# Reshaping a nanobody against an ArsR family regulator

Our target is a bacterial transcriptional regulator of the ArsR family.

Target sequence: MAHLDRVFHSLSDGTRRAIIAQLACGPASISDLAQRHHMALPSFMKHIRVLEESEIVVSRKTGRVRMCELRPDALTAAQGWLEQERRIWETRLNQLDAFVETLAAKENTRGHK

Starting nanobody, numbered sequentially along the chain: EVQLVESGGGLVQAGGSLRLSCAASGFTFPIELMTWYRQAPGKEREWVAAILYDGIINYADSVKGRFTISRDNSKNTVYLQMNSLKPEDTAVYYCNVEEEDDDGNVYEYWGQGTQVTVSS

Here is the predicted structure of the unmutated complex.
């Protein structure tokens, strides 16, 4: 529960979604990521930290370079929750469709006597 | 305990130059991010420039091309070379550093500030 909350919090910001999209293409340095975003470096680093705390991104320092990449299965929990909720919604719509068809059939039989 | 010593402020005429320094001591872990902020009287503190340990830099638009940030990691010192100074640059300039431990926890420290006054 706390992990899923952190993942959705991370995804609720456009800058963080853009960082995720960049990293979906492969690992990148902090400098590569920061250059694409029009913001103060301290603010950008806070976004990276939020992504790391939610376990969506991992970074490693090798000498003077900090490289970032997406964790495997980073979005699996959020995807699973969304798919479960979508399936519930579809079930309710199918139940409603079946009920409406029952009402339509009853009206048709009224007219034939 | 981490201590930040800022220096280099003063009074200068428009078009002049100043170089600010901020020396950090007493830290346990590498200082990842060093940043300069400034605050003019009656205004909110604003970001000026930042530099990461690996040398990645960015600047506020208002100072690009005039200010240069640098750091000496062996001395844990950050510098701000301010050229082509304008009266609008008049402010107290603050050094800010972020220390990051082995677990990824970040600790933030502020200097006391150094006054820069640019006369017309």
């Amino acid at each position: 529960m706390a992990h899923l909350d952190r993942v959705f919090h991370s995804l609720s910001d456009g800058t963080r979604r853009a960082i995720i999209a960049q990293l979906a293409c492969g690992p990148a340095s902090i400098s590569d990521l920061a250059q694409r975003h029009h913001m103060a470096l301290p603010s950008f680093m806070k976004h990276i930290r939020v992504l790391e705390e939610s376990e969506i991104v991992v970074s490693r320092k090798t000498g003077r370079v900090r490289m970032c990449e997406l964790r495997p299965d980073a979005l699996t929990a959020a995807q699973g929750w969304l798919e479960q909720e979508r399936r519930i919604w579809e079930t309710r719509l199918n139940q409603l469709d079946a009920f409406v068809e029952t009402l339509a059939a009853k009206e048709n039989t009224r007219g034939h006597k | 305990e981490v201590q930040l010593v800022e220096s280099g402020g003063g009074l200068v005429q428009a078009g002049g130059s100043l170089r600010l320094s901020c020396a950090a001591s007493g830290f346990t872990f590498p200082i990842e991010l060093m940043t300069w902020y400034r605050q003019a009287p009656g205004k909110e503190r604003e970001w000026v420039a930042a530099i990461l340990y690996d040398g990645i830099i960015n600047y506020a638009d208002s100072v690009k091309g005039r200010f240069t940030i640098s750091r000496d990691n062996s001395k844990n010192t950050v510098y701000l070379q301010m050229n082509s100074l304008k009266p609008e640059d008049t402010a107290v300039y603050y050094c800010n550093v972020e220390e990051e431990d082995d677990d990824g926890n970040v600790y933030e420290y502020w200097g006391q500030g150094t006054q820069v006054t640019v006369s017309s």

Every structure and binding effect here is a computed prediction, and none is an experimental measurement.

## Round 1: Asn58Phe

We begin in the binder's CDR2 with Asn58Phe, and computed binding goes down sharply. Asn58 rests against the target's Leu41 and hydrogen-bonds to the backbone of Met39 and Leu41. The variant has no reliable pose to inspect, but a phenyl ring cannot make those bonds, and its bulk may also be a problem.

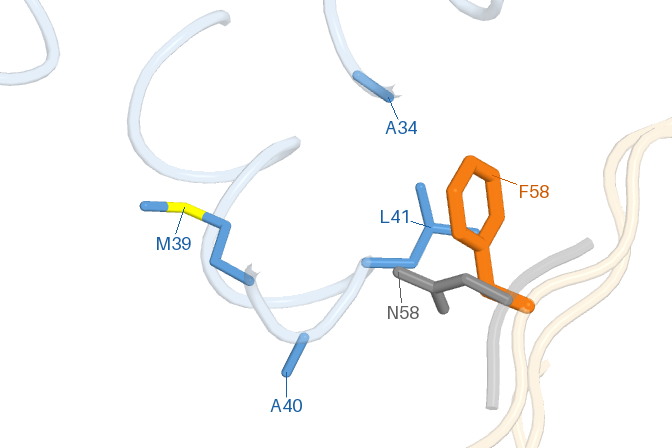
Asn58Phe near the target's Met39, Ala40 and Leu41, with the old side chain gray, the new one orange and target residues blue. Each close-up shows one of several predicted models, with close polar atoms joined by dashes; only those that persist from model to model count as bonds in the text.

## Round 2: Glu100Tyr

Now to CDR3, where Glu100Tyr leaves predicted affinity about the same. Glutamate forms a salt bridge with the target's Arg66, while tyrosine lies against Arg66 and Met45. Elsewhere, the binder's Leu52 loses touch with Met45, and its Asp54 with Arg64. The gains and losses apparently balance, and Glu100 stays.

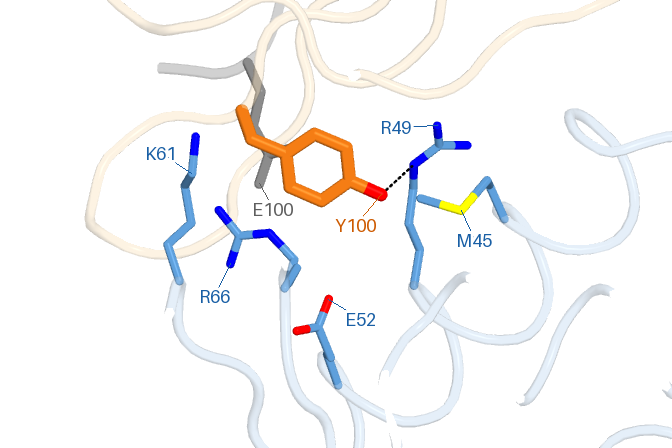
Glu100Tyr with the target's Met45, Glu52 and Arg66.

## Round 3: Leu33Ser

With Leu33Ser, in CDR1, we have what is expected to be a much weaker binder. Leucine covers the target's Leu41 and Pro42, a nonpolar patch on a helix. The variant cannot be placed with confidence, but small, polar serine would probably leave that patch poorly covered.

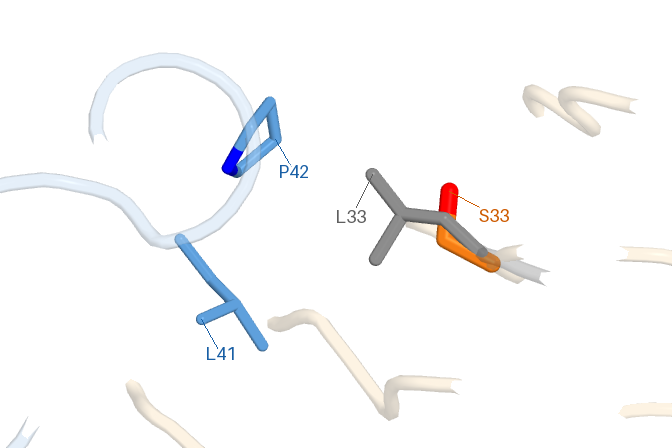
Leu33Ser, laid onto the earlier design's pose, beside the target's Leu41 and Pro42.

## Round 4: Glu100Asp

Glu100Asp makes little difference to computed binding. The shorter acid still forms the salt bridge with the target's Arg66. Other contacts shift, with the binder's Leu33 reaching Met45, Asn58 reaching Ala40, and Tyr53 taking over from Asp54 against Arg64. Either acid seems to serve, and we keep the starting design.

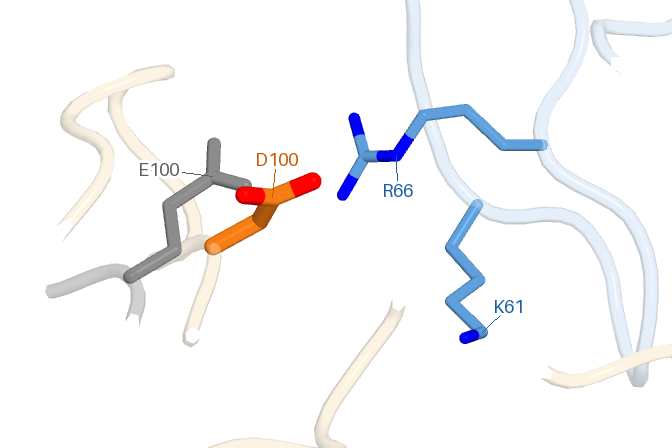
Glu100Asp with the target's Lys61 and Arg66.

## Round 5: Glu100Lys

What about Glu100Lys? Predicted affinity is lower. The salt bridge to the target's Arg66 is no longer possible, and lysine may bring a like charge close to it without enough in return. That is only an inference, since the modelled pose is uncertain.

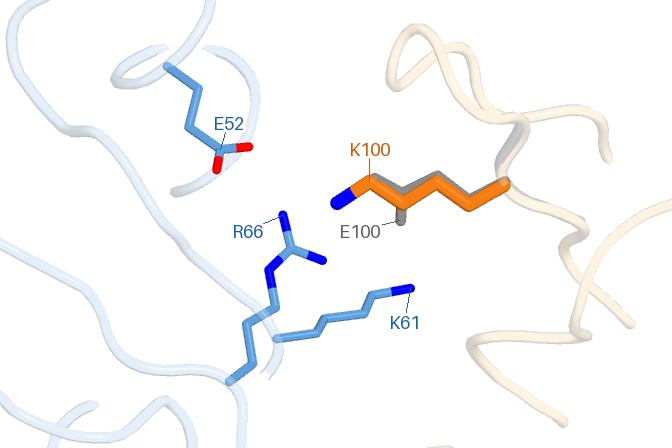
Glu100Lys, overlaid on the earlier design's pose, with the target's Glu52, Lys61 and Arg66.

## Round 6: Leu33Trp

Back in CDR1, Leu33Trp sends computed binding far down, and no dependable pose emerges. Tryptophan is hydrophobic, but it may be too large for the space leucine fills against the target's Leu41 and Pro42. Taken with serine, it suggests that this position needs the right size as well as a nonpolar surface.

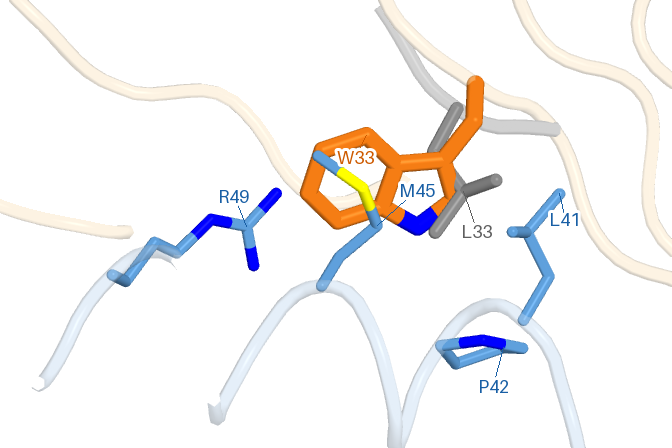
Leu33Trp, placed on the earlier design's pose, near the target's Leu41, Pro42 and Met45.

## Round 7: Asp54Arg

The CDR2 replacement Asp54Arg is expected to give a weaker binder. Aspartate sits against the target's Arg64, in a loop near Lys61 and Arg66. We cannot trust the new pose, but trading a small acid for a long, positive side chain plausibly suits this basic neighborhood poorly.

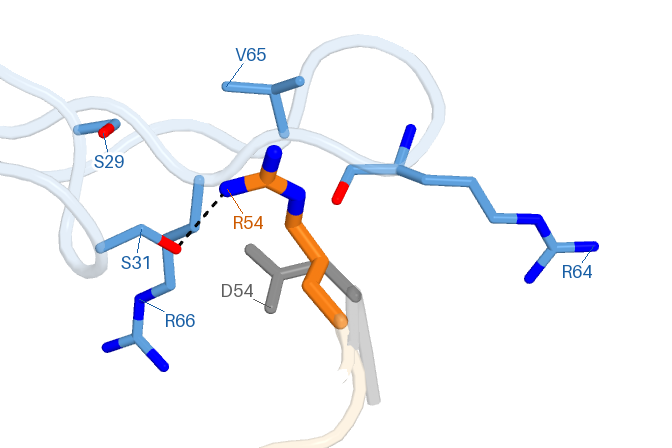
Asp54Arg with the target's Ser31, Arg64 and Arg66.

## Round 8: Asp54Phe

At the same position, Asp54Phe also has lower predicted affinity, again without a clear pose. Phenylalanine is uncharged, so repulsion from the target's Arg64 cannot explain both results. What they share is added bulk and the loss of the acid, and either could matter.

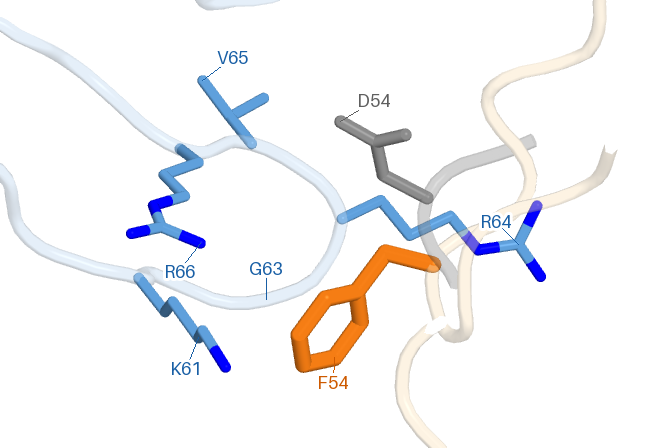
Asp54Phe beside the target's Lys61, Arg64 and Val65.

## Round 9: Leu52Arg

Computed binding falls steeply with Leu52Arg. This CDR2 leucine nestles against the target's Leu41 and Met45, both hydrophobic helix residues. The variant's placement is unresolved, though a long, charged side chain would likely be costly to bury there. Leucine stays.

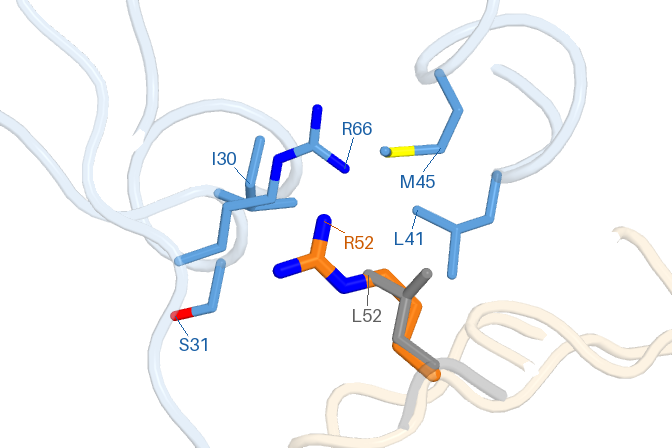
Leu52Arg, superimposed on the earlier design's pose, with the target's Ile30, Leu41 and Met45.

## Round 10: Glu100Pro

Next comes Glu100Pro, and predicted affinity is lower. Proline cannot pair with the target's Arg66 as glutamate does, and it restricts the backbone, which could distort CDR3. Without a trustworthy pose, we cannot separate those effects.

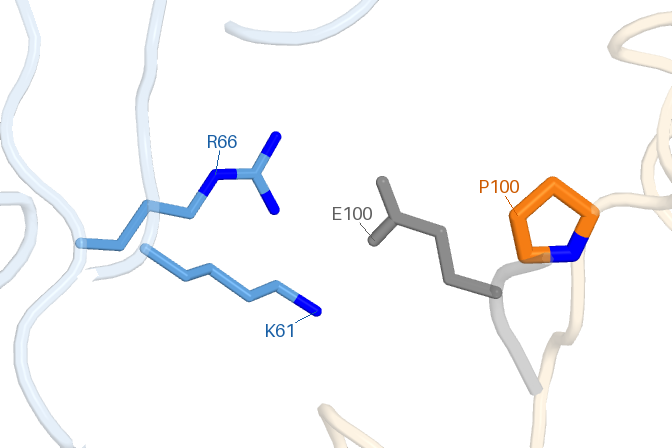
Glu100Pro, laid onto the earlier design's pose, near the target's Lys61 and Arg66.

## Round 11: Ile56Tyr

With Ile56Tyr, in CDR2, computed binding goes up by a large margin. Isoleucine touches only the target's Ser31. Tyrosine keeps that contact and extends across Ala34, Gln35 and Leu41, so the likely benefit is a broad ring covering helical surface that isoleucine misses.

The neighbors adjust too. The binder's Tyr53 meets Arg64 and Asp54 meets Val65, while Ala50 leaves Pro42 and Leu52 leaves Met45. We carry Tyr56 forward in the best design so far.

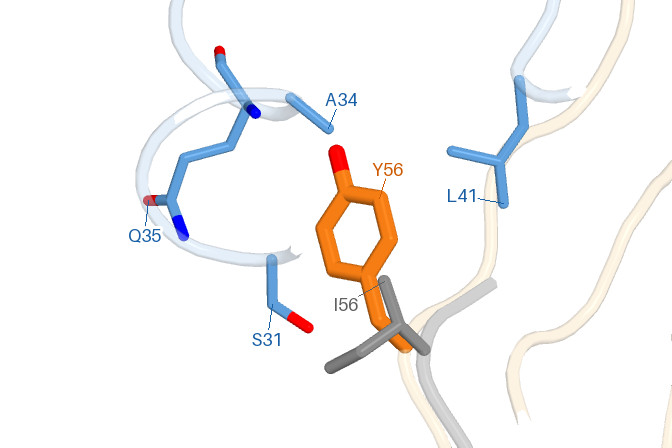
Ile56Tyr with the target's Ser31, Ala34, Gln35 and Leu41.

## Round 12: Asp54Glu

Adding Asp54Glu leaves predicted affinity essentially unchanged. In the best design so far, Asp54 hydrogen-bonds to the target's Ser31 and leans on Arg64 and Val65. Glutamate preserves all of that and adds hydrogen bonds to the backbone of Ser31 and Arg66, while the binder's Leu52 regains Met45. Notice that extra contacts need not bring a predicted gain. We keep Asp54.

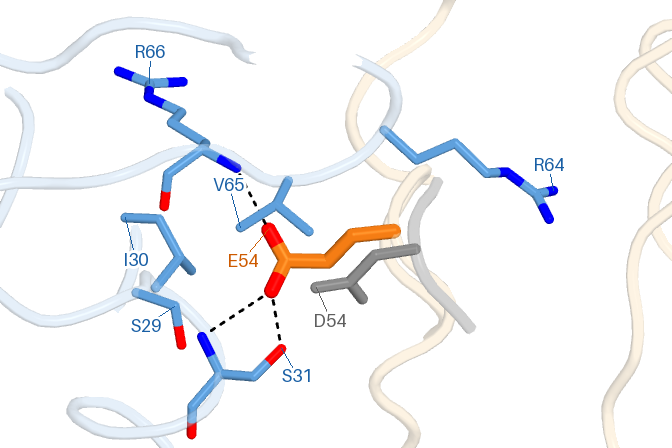
Asp54Glu among the target's Ser31, Arg64, Val65 and Arg66.

## Round 13: Pro30Trp

Pro30Trp, in CDR1, is expected to bind about as well as the best design so far. Proline only grazes the target's Lys61, whereas tryptophan lies against Lys61 and Arg64. The binder's Glu100 gains a backbone hydrogen bond with Lys61, but its Glu32 loses a salt bridge to that lysine. It looks like an even trade, and Pro30 remains.

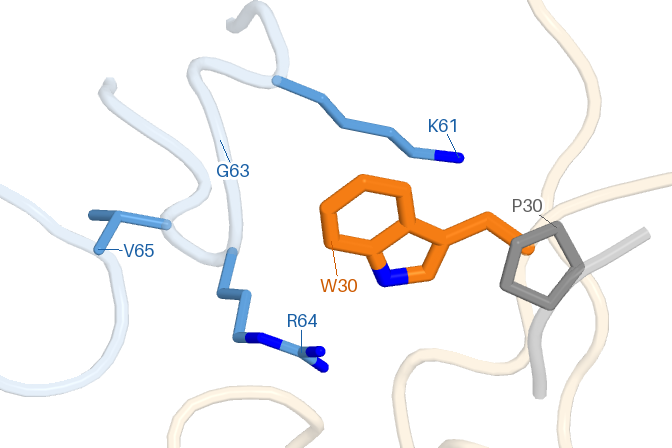
Pro30Trp next to the target's Lys61 and Arg64.

## Round 14: Leu52Asp

For Leu52Asp, predicted affinity is much lower. The leucine here touches the target's Ile30 and Leu41, and the aspartate variant settles into no convincing pose. Both charges have now fared badly at this position, which suggests that the hydrophobic contact matters.

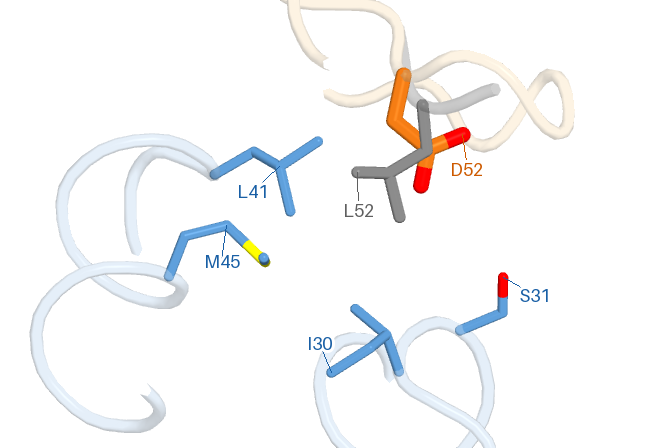
Leu52Asp with the target's Ile30, Leu41 and Met45.

## Round 15: Asp54Leu

Asp54Leu takes computed binding a long way down. Leucine touches the target's Ser31 and Val65, but loses the hydrogen bond to Ser31 and the contact with Arg64. Meanwhile, the salt bridge to Lys61 passes from the binder's Glu32 to its Asp102, and Thr35 leaves the target's Pro42. Leucine is close to aspartate in shape, so the missing carboxylate is the likelier cause.

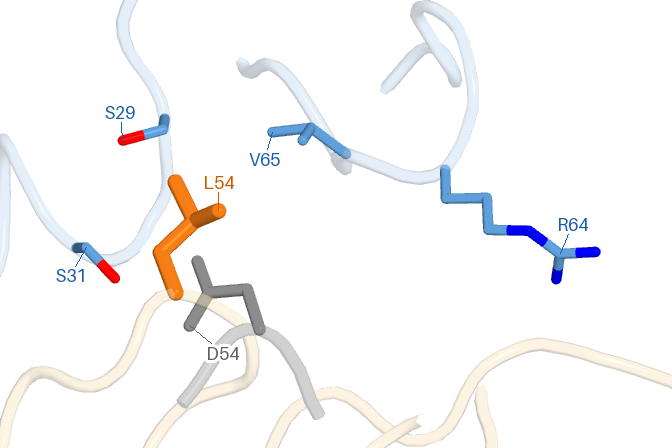
Asp54Leu beside the target's Ser31, Arg64 and Val65.

## Round 16: Glu100Arg

Glu100Arg is expected to be a stronger binder than the best design so far. Arginine gives up the salt bridge with the target's Arg66 and forms one with the target's Glu52. It still lies against Arg66, despite their like charges. The binder's Glu32 and Leu52 pick up Met45, and Tyr53 meets Lys61 as Glu32 loses its bridge there.

Why should arginine differ from lysine? Its longer reach and flat guanidinium group may let it pair with Glu52 while resting on Arg66. But lysine was tried before Tyr56 was present, so the comparison is imperfect. We carry Arg100 forward alongside Tyr56.

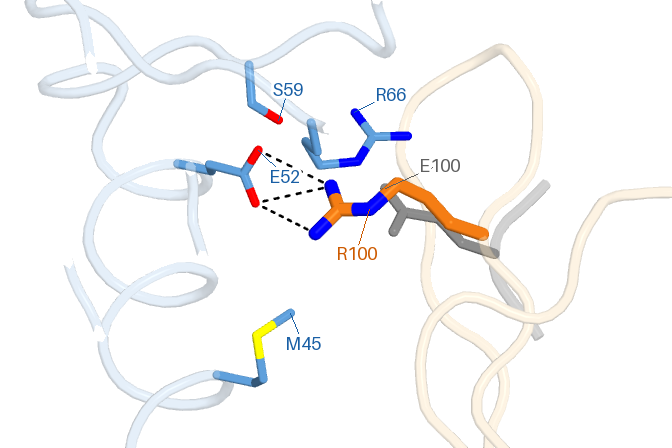
Glu100Arg with the target's Met45, Glu52 and Arg66.

## Round 17: Leu52Phe

With Leu52Phe, predicted affinity drops greatly. Leucine now fits against the target's Ser31, Leu41 and Met45, while the phenylalanine variant has no well-defined pose. Hydrophobicity alone appears insufficient, perhaps because a rigid ring cannot fit where the branched chain does.

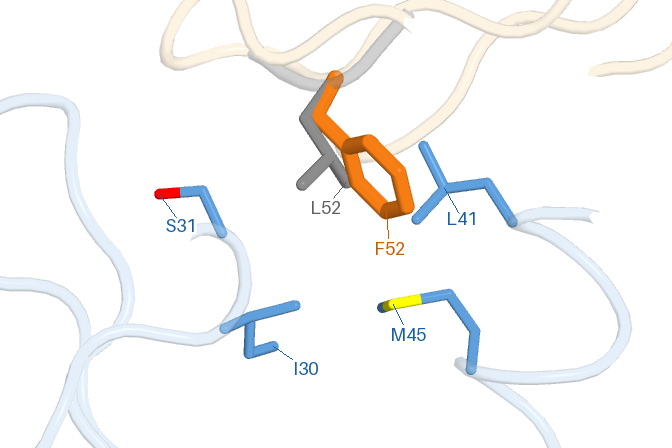
Leu52Phe, overlaid on the earlier design's pose, with the target's Ser31, Leu41 and Met45.

## Round 18: Asp54Met

Asp54Met is expected to be a far weaker binder. Methionine keeps the contacts with the target's Arg64 and Val65 but loses the hydrogen bond to Ser31. The binder's neighboring Tyr53 also loses its contact with Lys61 and its backbone hydrogen bond with Arg64. Only glutamate has matched aspartate here, which points again to the acid.

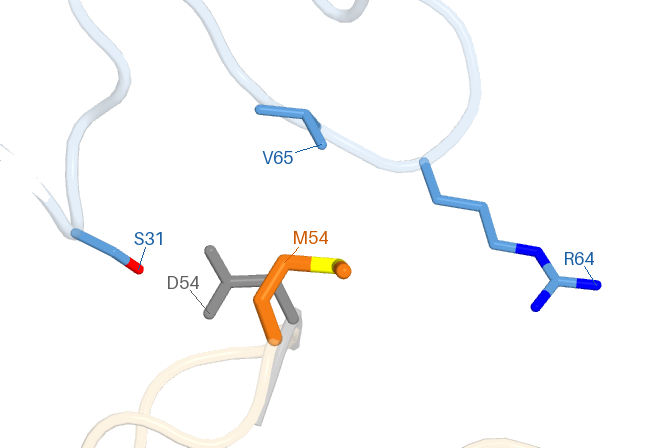
Asp54Met with the target's Ser31, Arg64 and Val65.

## What the predictions favor

The best design overall is Ile56Tyr/Glu100Arg, with a confidently modelled interface and much higher predicted affinity than the start.

Final sequence: EVQLVESGGGLVQAGGSLRLSCAASGFTFPIELMTWYRQAPGKEREWVAAILYDGYINYADSVKGRFTISRDNSKNTVYLQMNSLKPEDTAVYYCNVEERDDDGNVYEYWGQGTQVTVSS

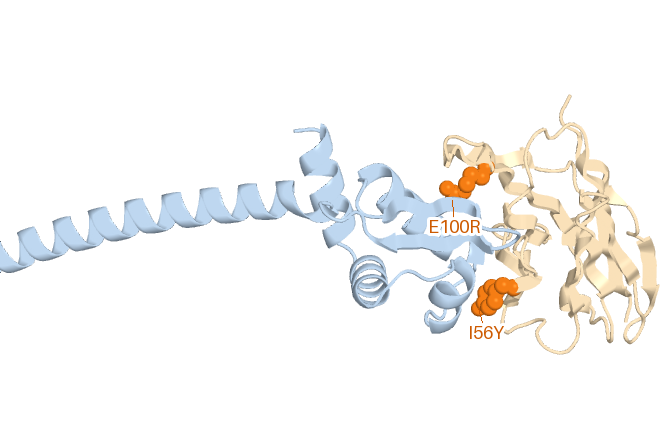
The whole final complex, with the target pale blue, the binder pale orange and the side chains that differ from the start as orange spheres.

So what does this target want? The predictions favor close-fitting, nonpolar cover over its Leu41, Pro42 and Met45. The binder's Leu33 and Leu52 provide it, supported by Thr35, Trp47 and Ala50, which were never varied. Beside them, the favored choices are tyrosine at 56, spreading from the target's Ser31 to Gln35 and Leu41, and asparagine at 58, bonding to the target's backbone.

Around that core, the predictions favor an acid at binder position 54, hydrogen-bonded to the target's Ser31, and arginine at 100, reaching the target's Glu52. The binder's Glu32 and Glu98 pair with the target's Arg66 and Arg49, and Tyr53 lies along Lys61 and Arg64, though these positions went untested.

The replacements to avoid, on these predictions, are serine or tryptophan at 33, a charge or an aromatic ring at 52, a hydrophobic or positive side chain at 54, phenylalanine at 58, and lysine or proline at 100.